# Substitutions in a nanobody directed at a DUF222 domain-containing protein

The target is a DUF222 domain-containing protein from Bacteroidota.

Target sequence: MSGVNTTLSKAEADGLVLALDRTEVLAATVAQLRKDLDLGEADLPLPAVSNAAFESLRAHVLHALERWQRIGSTGLSRAINRVDLTERMVDAAMSRGGFSELAGMMVLRCLQKVLLRKHFAQKG

Starting nanobody, numbered sequentially along the chain: QVQLVESGGGLVQAGGSLRLSCAASGRLSGLTAMGWFRQAPGKEREFVAVVLWSDNLADYAHSVKGRFTISRDNAKNTVYLQMNSLKPEDTAVYYCAVGDILSVDDDDFYWGQGTQVTVSS

The two are predicted to dock like this:
Amino acid sequence: MSGVNTTLSKAEADGLVLALDRTEVLAATVAQLRKDLDLGEADLPLPAVSNAAFESLRAHVLHALERWQRIGSTGLSRAINRVDLTERMVDAAMSRGGFSELAGMMVLRCLQKVLLRKHFAQKG
Amino acid sequence: QVQLVESGGGLVQAGGSLRLSCAASGRLSGLTAMGWFRQAPGKEREFVAVVLWSDNLADYAHSVKGRFTISRDNAKNTVYLQMNSLKPEDTAVYYCAVGDILSVDDDDFYWGQGTQVTVSS
């Protein structure tokens, strides 16, 4: 059943992660994540540009998801909606690796939103 | 090389609707998003809407959000712009564009020739 894949390929994800090497893209992605997840600077600090930036963001998002689940907050469902994840995407992430995979997907989604806006909204 | 052909423009009264189409052909591999821009007389070209080729992630200019909807038919390599509640300020030449959001350089988009939309009061 090849071809029924609703998630990013490894190559697509790696390409997105490499875009975080650009300082402006990283800063905009952190801003987008803070807005969509309703997180402050202390919850989601801006990492240095490095090969560890993606994992730093994933880890902080994961912490927020786990906290929301533990306290029974509506924050998780609100975050899923605000970052524009479909039920199918969430289901795929949860079956692949739970909240850790979902957190990574949220970072990549916000990165996609930033790149879309940067490349299209800034042309013209 | 890539060819984009727009259609669906025309004259419509304020409050009316139009649906624009953009069919893409040629070497499309590596291109990740398609969208619409517009240029009114005496103004710079401005962004209208964009959608990722692979899924439903779309973005809109503030001025059209809630009124315009971008969609795609990947079997036909075609995107559509459904324009509802049209206003005279929507009058412009509408251009289709395709590009790659993963490019590290600002690569040129491929552009269509444009289709005129005129909204009368």

All structures and outcomes are computed rather than measured, with each effect drawn from a comparison of predicted interfaces.

1. The first variant combines N56G in CDR2 with V104T in CDR3, and its predicted affinity is higher than that of the starting design. Position 56 has no consistent contact with the target as either asparagine or glycine, and Thr104, like the valine it replaces, only grazes target Arg22. The contacts do not explain the gain. Both substitutions are carried forward.

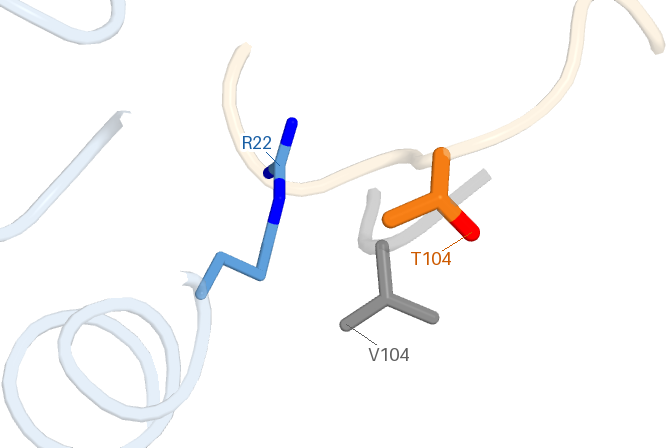
V104T beside target Arg22, with the old side chain in gray, the new one in orange and the target in blue. These views use one predicted model apiece and draw its polar contacts as dashes; the text goes by what most predictions agree on, which may be fewer bonds.

2. With A33Y in CDR1, computed binding goes down relative to the best design so far. Ala33 rests against target Phe120, whereas the tyrosine also reaches target Leu116 and hydrogen-bonds to target His119. However, the binder shifts, and its Phe47, Leu57 and Phe109 lose contact with target Ala121, Lys113 and His119, respectively. The ring may be too large to fit without displacing its neighbors, and alanine is retained.

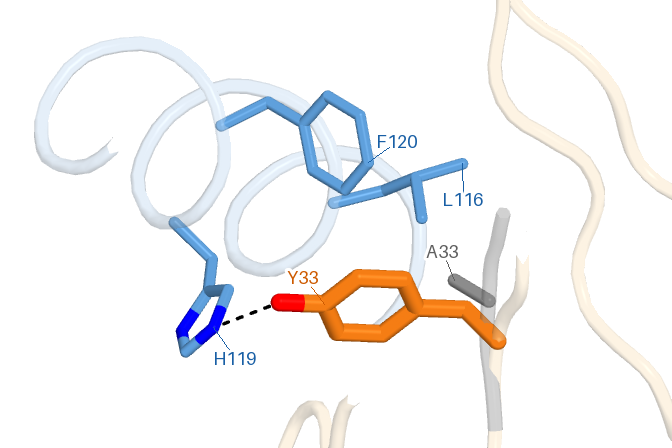
A33Y with target Leu116, His119 and Phe120.

3. The CDR3 substitution L102H is expected to reduce affinity. Leucine lies against target Gly15 and Leu16, while histidine keeps only the Leu16 contact. A polar ring is probably a poorer match for this nonpolar stretch of helix, and Leu102 stays.

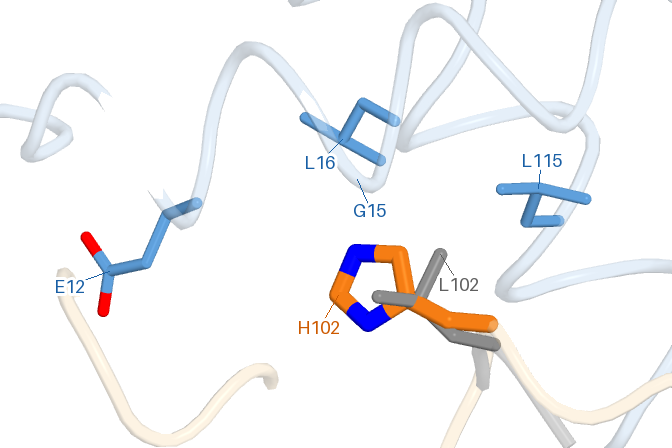
L102H among target Glu12, Gly15, Leu16 and Leu115.

4. Pairing T32S with M34L in CDR1 leaves predicted affinity essentially unchanged. Neither threonine nor serine at position 32 engages the target consistently, and both residues at position 34 merely brush target Phe120. A new contact between binder Asp55 and target Met89 brings no evident benefit. The pair is not adopted.

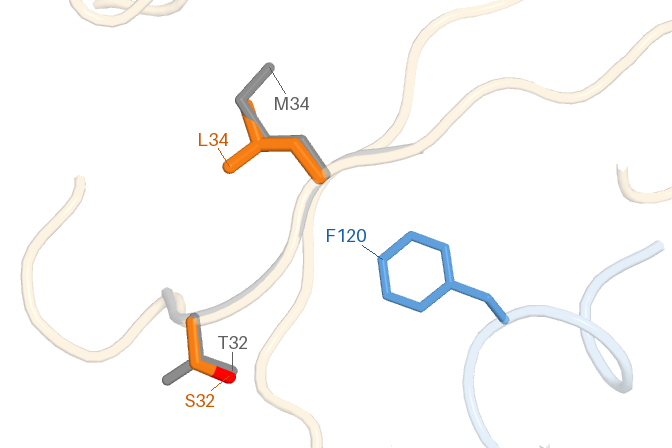
M34L and T32S with target Phe120.

5. When L102F and S103G are made together in CDR3, computed binding goes down. Phe102 keeps target Leu16 but exchanges target Gly15 for Leu115, while position 103 remains at the edge of target His119. The backbone hydrogen bond to His119 passes from binder Asp100 to Ile101, and binder Phe109 loses its contact with that histidine. Either the bulkier ring or the more flexible glycine could unsettle the loop, and neither is kept.

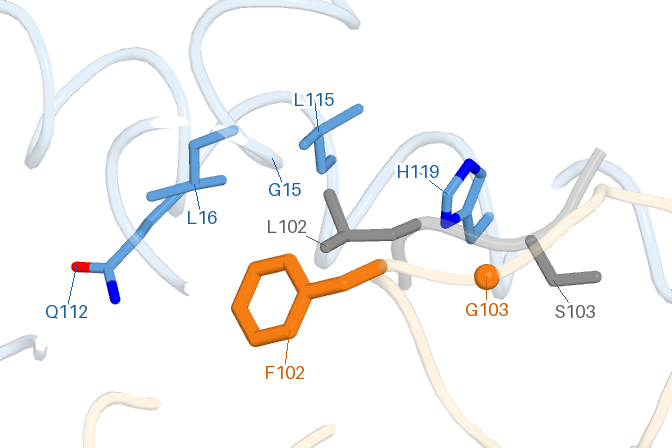
L102F and S103G with target Gly15, Leu16, Leu115 and His119.

6. For A33L in CDR1, predicted affinity is lower. Whereas alanine sits snugly against target Phe120, leucine only skims it and target Leu116. The binder changes position, gaining contacts with target Gln112 but losing those of its Phe47 with target Ala121 and its Leu57 with target Lys113. Tyrosine caused the same losses, which suggests that space at position 33 is limited for aliphatic and aromatic side chains alike. Ala33 remains.

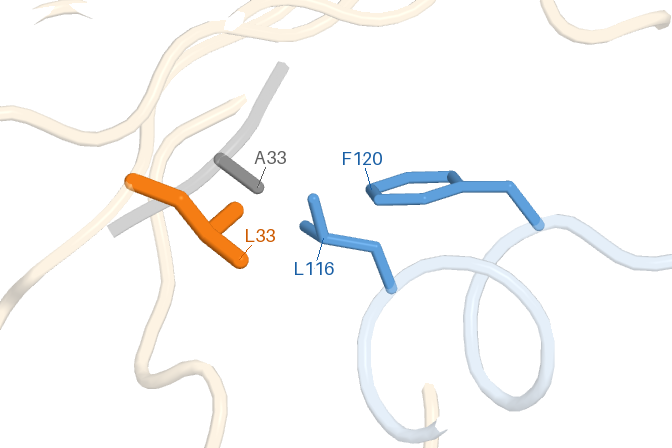
A33L with target Leu116 and Phe120.

7. The CDR2 substitution D59G is expected to reduce affinity. Asp59 forms a salt bridge with target Arg117, and glycine offers no lasting contact in its place. Binder Asp106 and Trp111 also lose their hold on target Lys123. The cost may therefore reflect a wider loosening as well as the missing charge pair, and aspartate is retained.

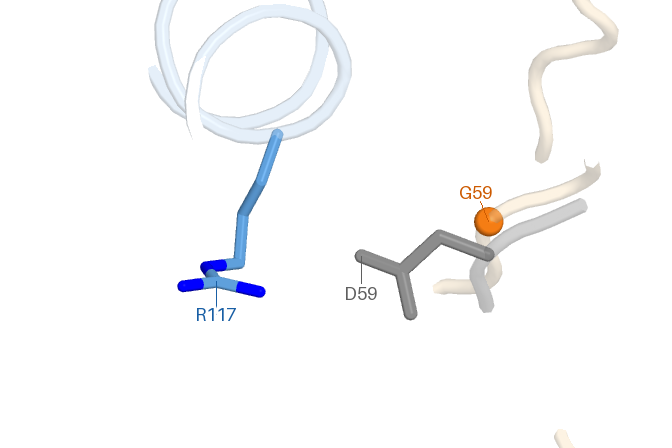
D59G with target Arg117.

8. With L31N in CDR1, computed binding goes up. Leucine has no stable partner on the target, but asparagine hydrogen-bonds to the backbone of target Glu12. The backbone of binder Gly30 now bonds to Glu12 as well, and binder Leu52 meets target Gln112. Anchoring CDR1 through a small amide appears to outweigh the loss of binder Asp59's salt bridge and of binder Trp111's contact with target Lys123. This variant becomes the best design so far.

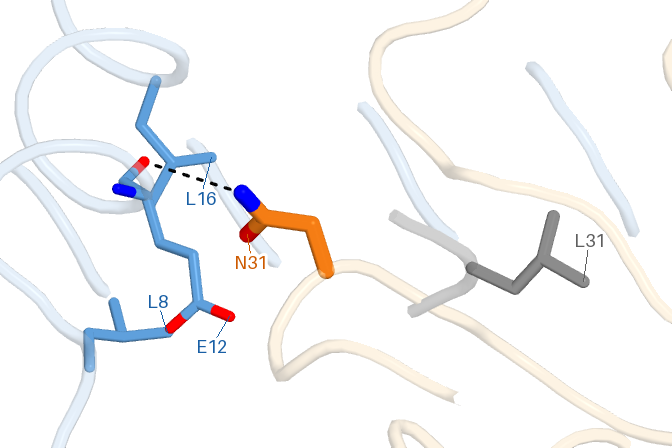
L31N near target Leu8, Glu12 and Leu16, with the old binder laid onto the new pose.

9. The next variant carries G30N in CDR1, and its predicted affinity is lower. Glycine bonds to target Glu12 through its backbone, while asparagine both hydrogen-bonds to that residue and leans against it. Binder Asp59 regains its salt bridge with target Arg117, but binder Asn31 loses its bond to the Glu12 backbone. A side chain at position 30 probably disturbs the neighboring anchor, so Gly30 stays.

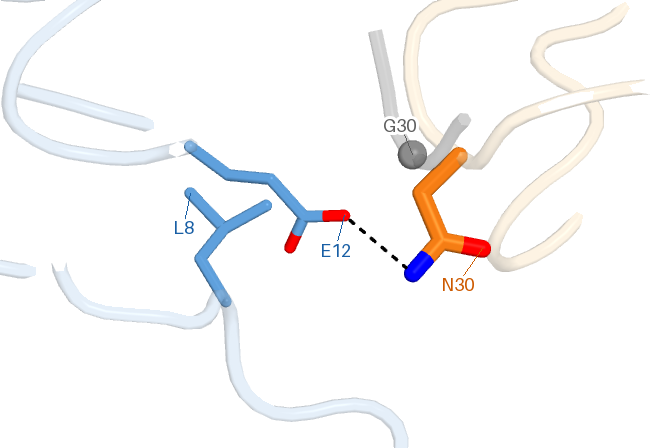
G30N with target Leu8 and Glu12.

10. Combining S54T in CDR2 with V98G in CDR3 is expected to reduce affinity. Direct contacts change little, since position 54 still lies against target Leu8 and position 98 remains marginal to target Phe120. Elsewhere, binder Phe47 leaves target Ala121, and binder Asp100 loses its backbone hydrogen bond to target His119. Removing the valine might loosen the base of CDR3, but the effects of the substitutions cannot be separated. Both are dropped.

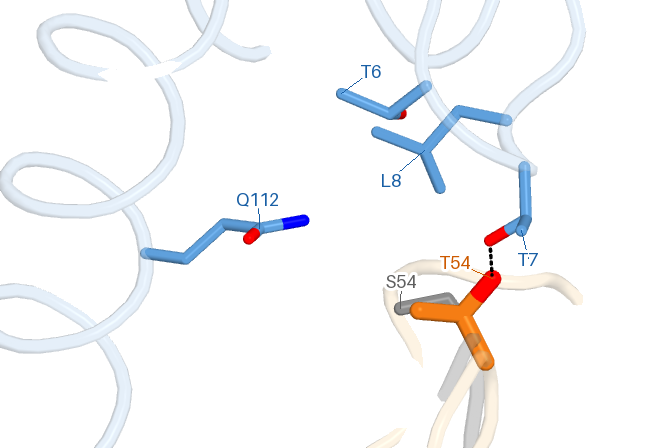
S54T with target Thr6, Thr7, Leu8 and Gln112.

11. When T32S in CDR1 accompanies G99I in CDR3, computed binding goes up. Position 32 still has no regular partner, but where Gly99 scarcely reached target Phe120, isoleucine fits against both it and His119. The binder's Ile101 backbone and Asp106 gain hydrogen bonds to His119, and Ile101 meets target Gln112, although contacts with target Lys113, Ala121 and Lys123 are lost. A branched nonpolar side chain plausibly fills a gap beside the rings, though G99I is not tested alone. Both substitutions join the best design so far.

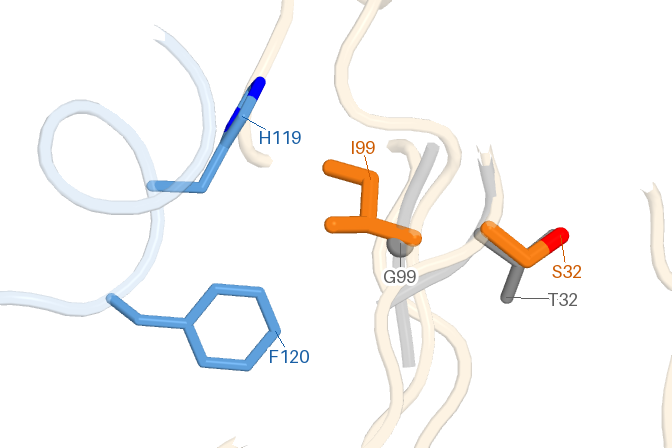
G99I and T32S with target His119 and Phe120.

12. With D100N and S103T in CDR3, predicted affinity is about the same. Position 100 stays in slight contact with target His119, and position 103 keeps its hydrogen bond to that residue, presumably because the bond uses the binder's backbone. Binder Ile101 trades packing against target Gln112 for packing against His119. These conservative substitutions are not carried forward.

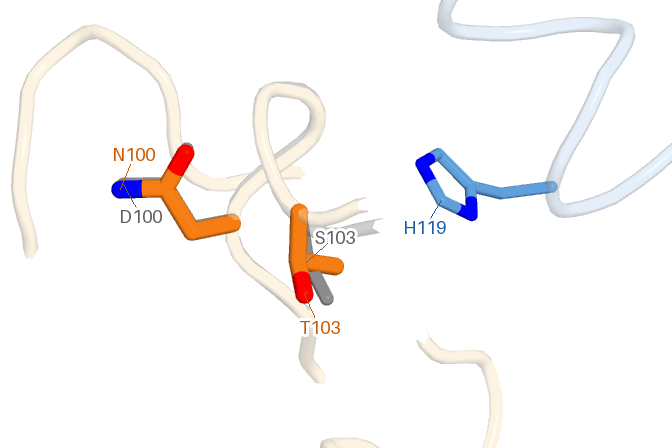
S103T and D100N with target His119.

13. For G30A in CDR1 together with L102F in CDR3, computed binding goes down sharply. Ala30 touches target Glu12 but lacks glycine's backbone hydrogen bond, and binder Asn31 loses its bond too. Phe102 adds target Leu115 to the existing Gly15 and Leu16 contacts. Binder Phe47 and Leu57 gain contacts, while binder Ser54 parts from target Leu8 and binder Ile101 from target Gln112. Disruption of the CDR1 anchor would fit the result for G30N, but phenylalanine may share the cost. Neither substitution is retained.

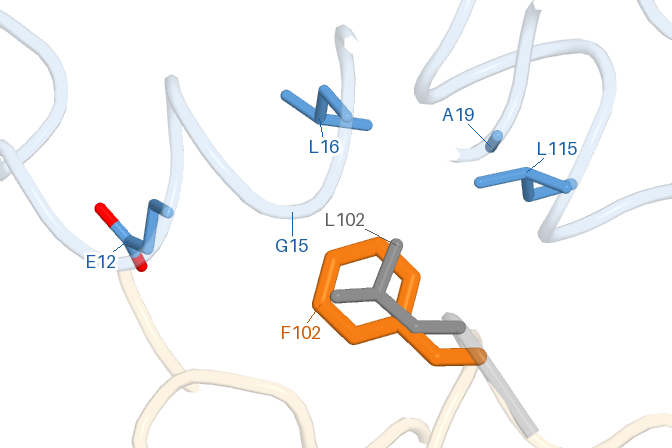
L102F among target Gly15, Leu16, Ala19 and Leu115.

14. A variant with N31F in CDR1 and D59K in CDR2 is expected to reduce affinity. Phe31 covers target Glu12, Gly15 and Leu16, but its ring cannot supply asparagine's hydrogen bond. Asp59 is by now only loosely in touch with target Leu116 and Arg117, and the lysine forms a salt bridge with target Asp84 while approaching the positive charge of target Lys113. Binder Ser54 and Leu102 also lose target Leu8 and Gly15, respectively. The missing bond and charge repulsion could both contribute, and the pair is discarded.

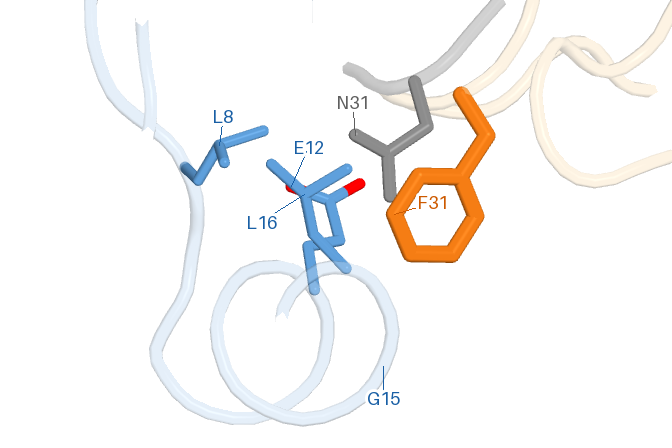
N31F with target Leu8, Glu12, Gly15 and Leu16.

15. With A33F in CDR1 and D55E in CDR2, predicted affinity is lower. Phe33 extends beyond target Phe120 to Leu115, Leu116 and His119. Asp55 touches target Thr7 and forms a salt bridge with Arg109, whereas the longer glutamate pairs with target Arg88, hydrogen-bonds to Thr86, meets Thr6 and Met89, and holds Arg109 through a backbone hydrogen bond. Binder Leu57 changes partners, binder Ile101 loses target Leu116, and binder Asp106 loses its bond to His119. Crowding at position 33 would agree with the earlier variants, although D55E may also matter. Neither is adopted.

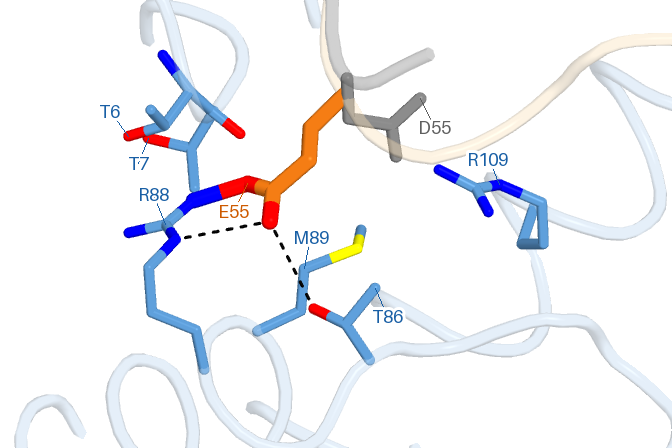
D55E with target Thr6, Thr7, Thr86, Arg88, Met89 and Arg109.

The best design overall is variant 11, which carries L31N, T32S, N56G, G99I and V104T. Its predicted affinity is far higher than that of the starting nanobody, and its interface is modelled with confidence.

Final sequence: QVQLVESGGGLVQAGGSLRLSCAASGRLSGNSAMGWFRQAPGKEREFVAVVLWSDGLADYAHSVKGRFTISRDNAKNTVYLQMNSLKPEDTAVYYCAVIDILSTDDDDFYWGQGTQVTVSS

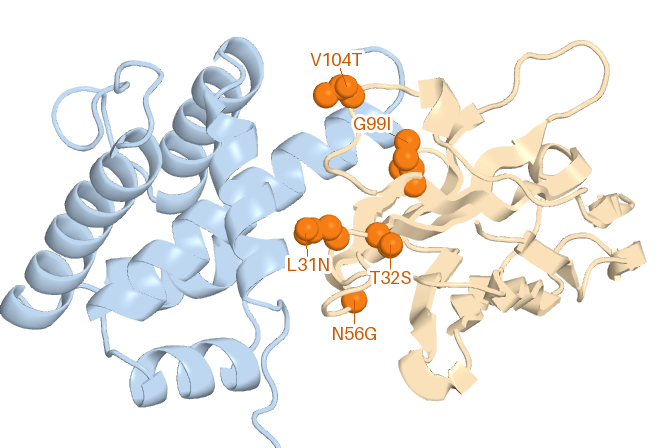
The final complex, with the target in pale blue, the binder in pale orange and the side chains that differ from the start as orange spheres.

The predictions favor a binder that surrounds the target helix bearing Leu115, Leu116, His119 and Phe120 with nonpolar side chains of suitable size. Binder Ala33, Phe37, Phe47, Val50, Ile99 and Phe109 gather around Phe120, while binder Ile101 covers the leucines. Target His119 also takes hydrogen bonds from binder Asp106 and the backbones of Ile101 and Ser103.

Near the target's N terminus, the preferred binder residues are Gly30 and Asn31, which hydrogen-bond to target Glu12, and the aliphatic Leu102, which lies against target Gly15 and Leu16. In CDR2, Ser54 meets target Thr7 and Leu8, and Asp55 pairs with target Arg109. Aspartate is favored over glycine at binder position 59, although its salt bridge does not persist in the final design.

The predictions argue against enlarging binder position 33, adding a side chain at position 30 or placing histidine at position 102. Phenylalanine at 31 or 102 and lysine at 59 are also suspect, though they appear only in paired substitutions. Larger side chains often gain local contacts while predicted affinity falls, so added bulk seems useful only where there is room for it and the neighboring hydrogen bonds survive.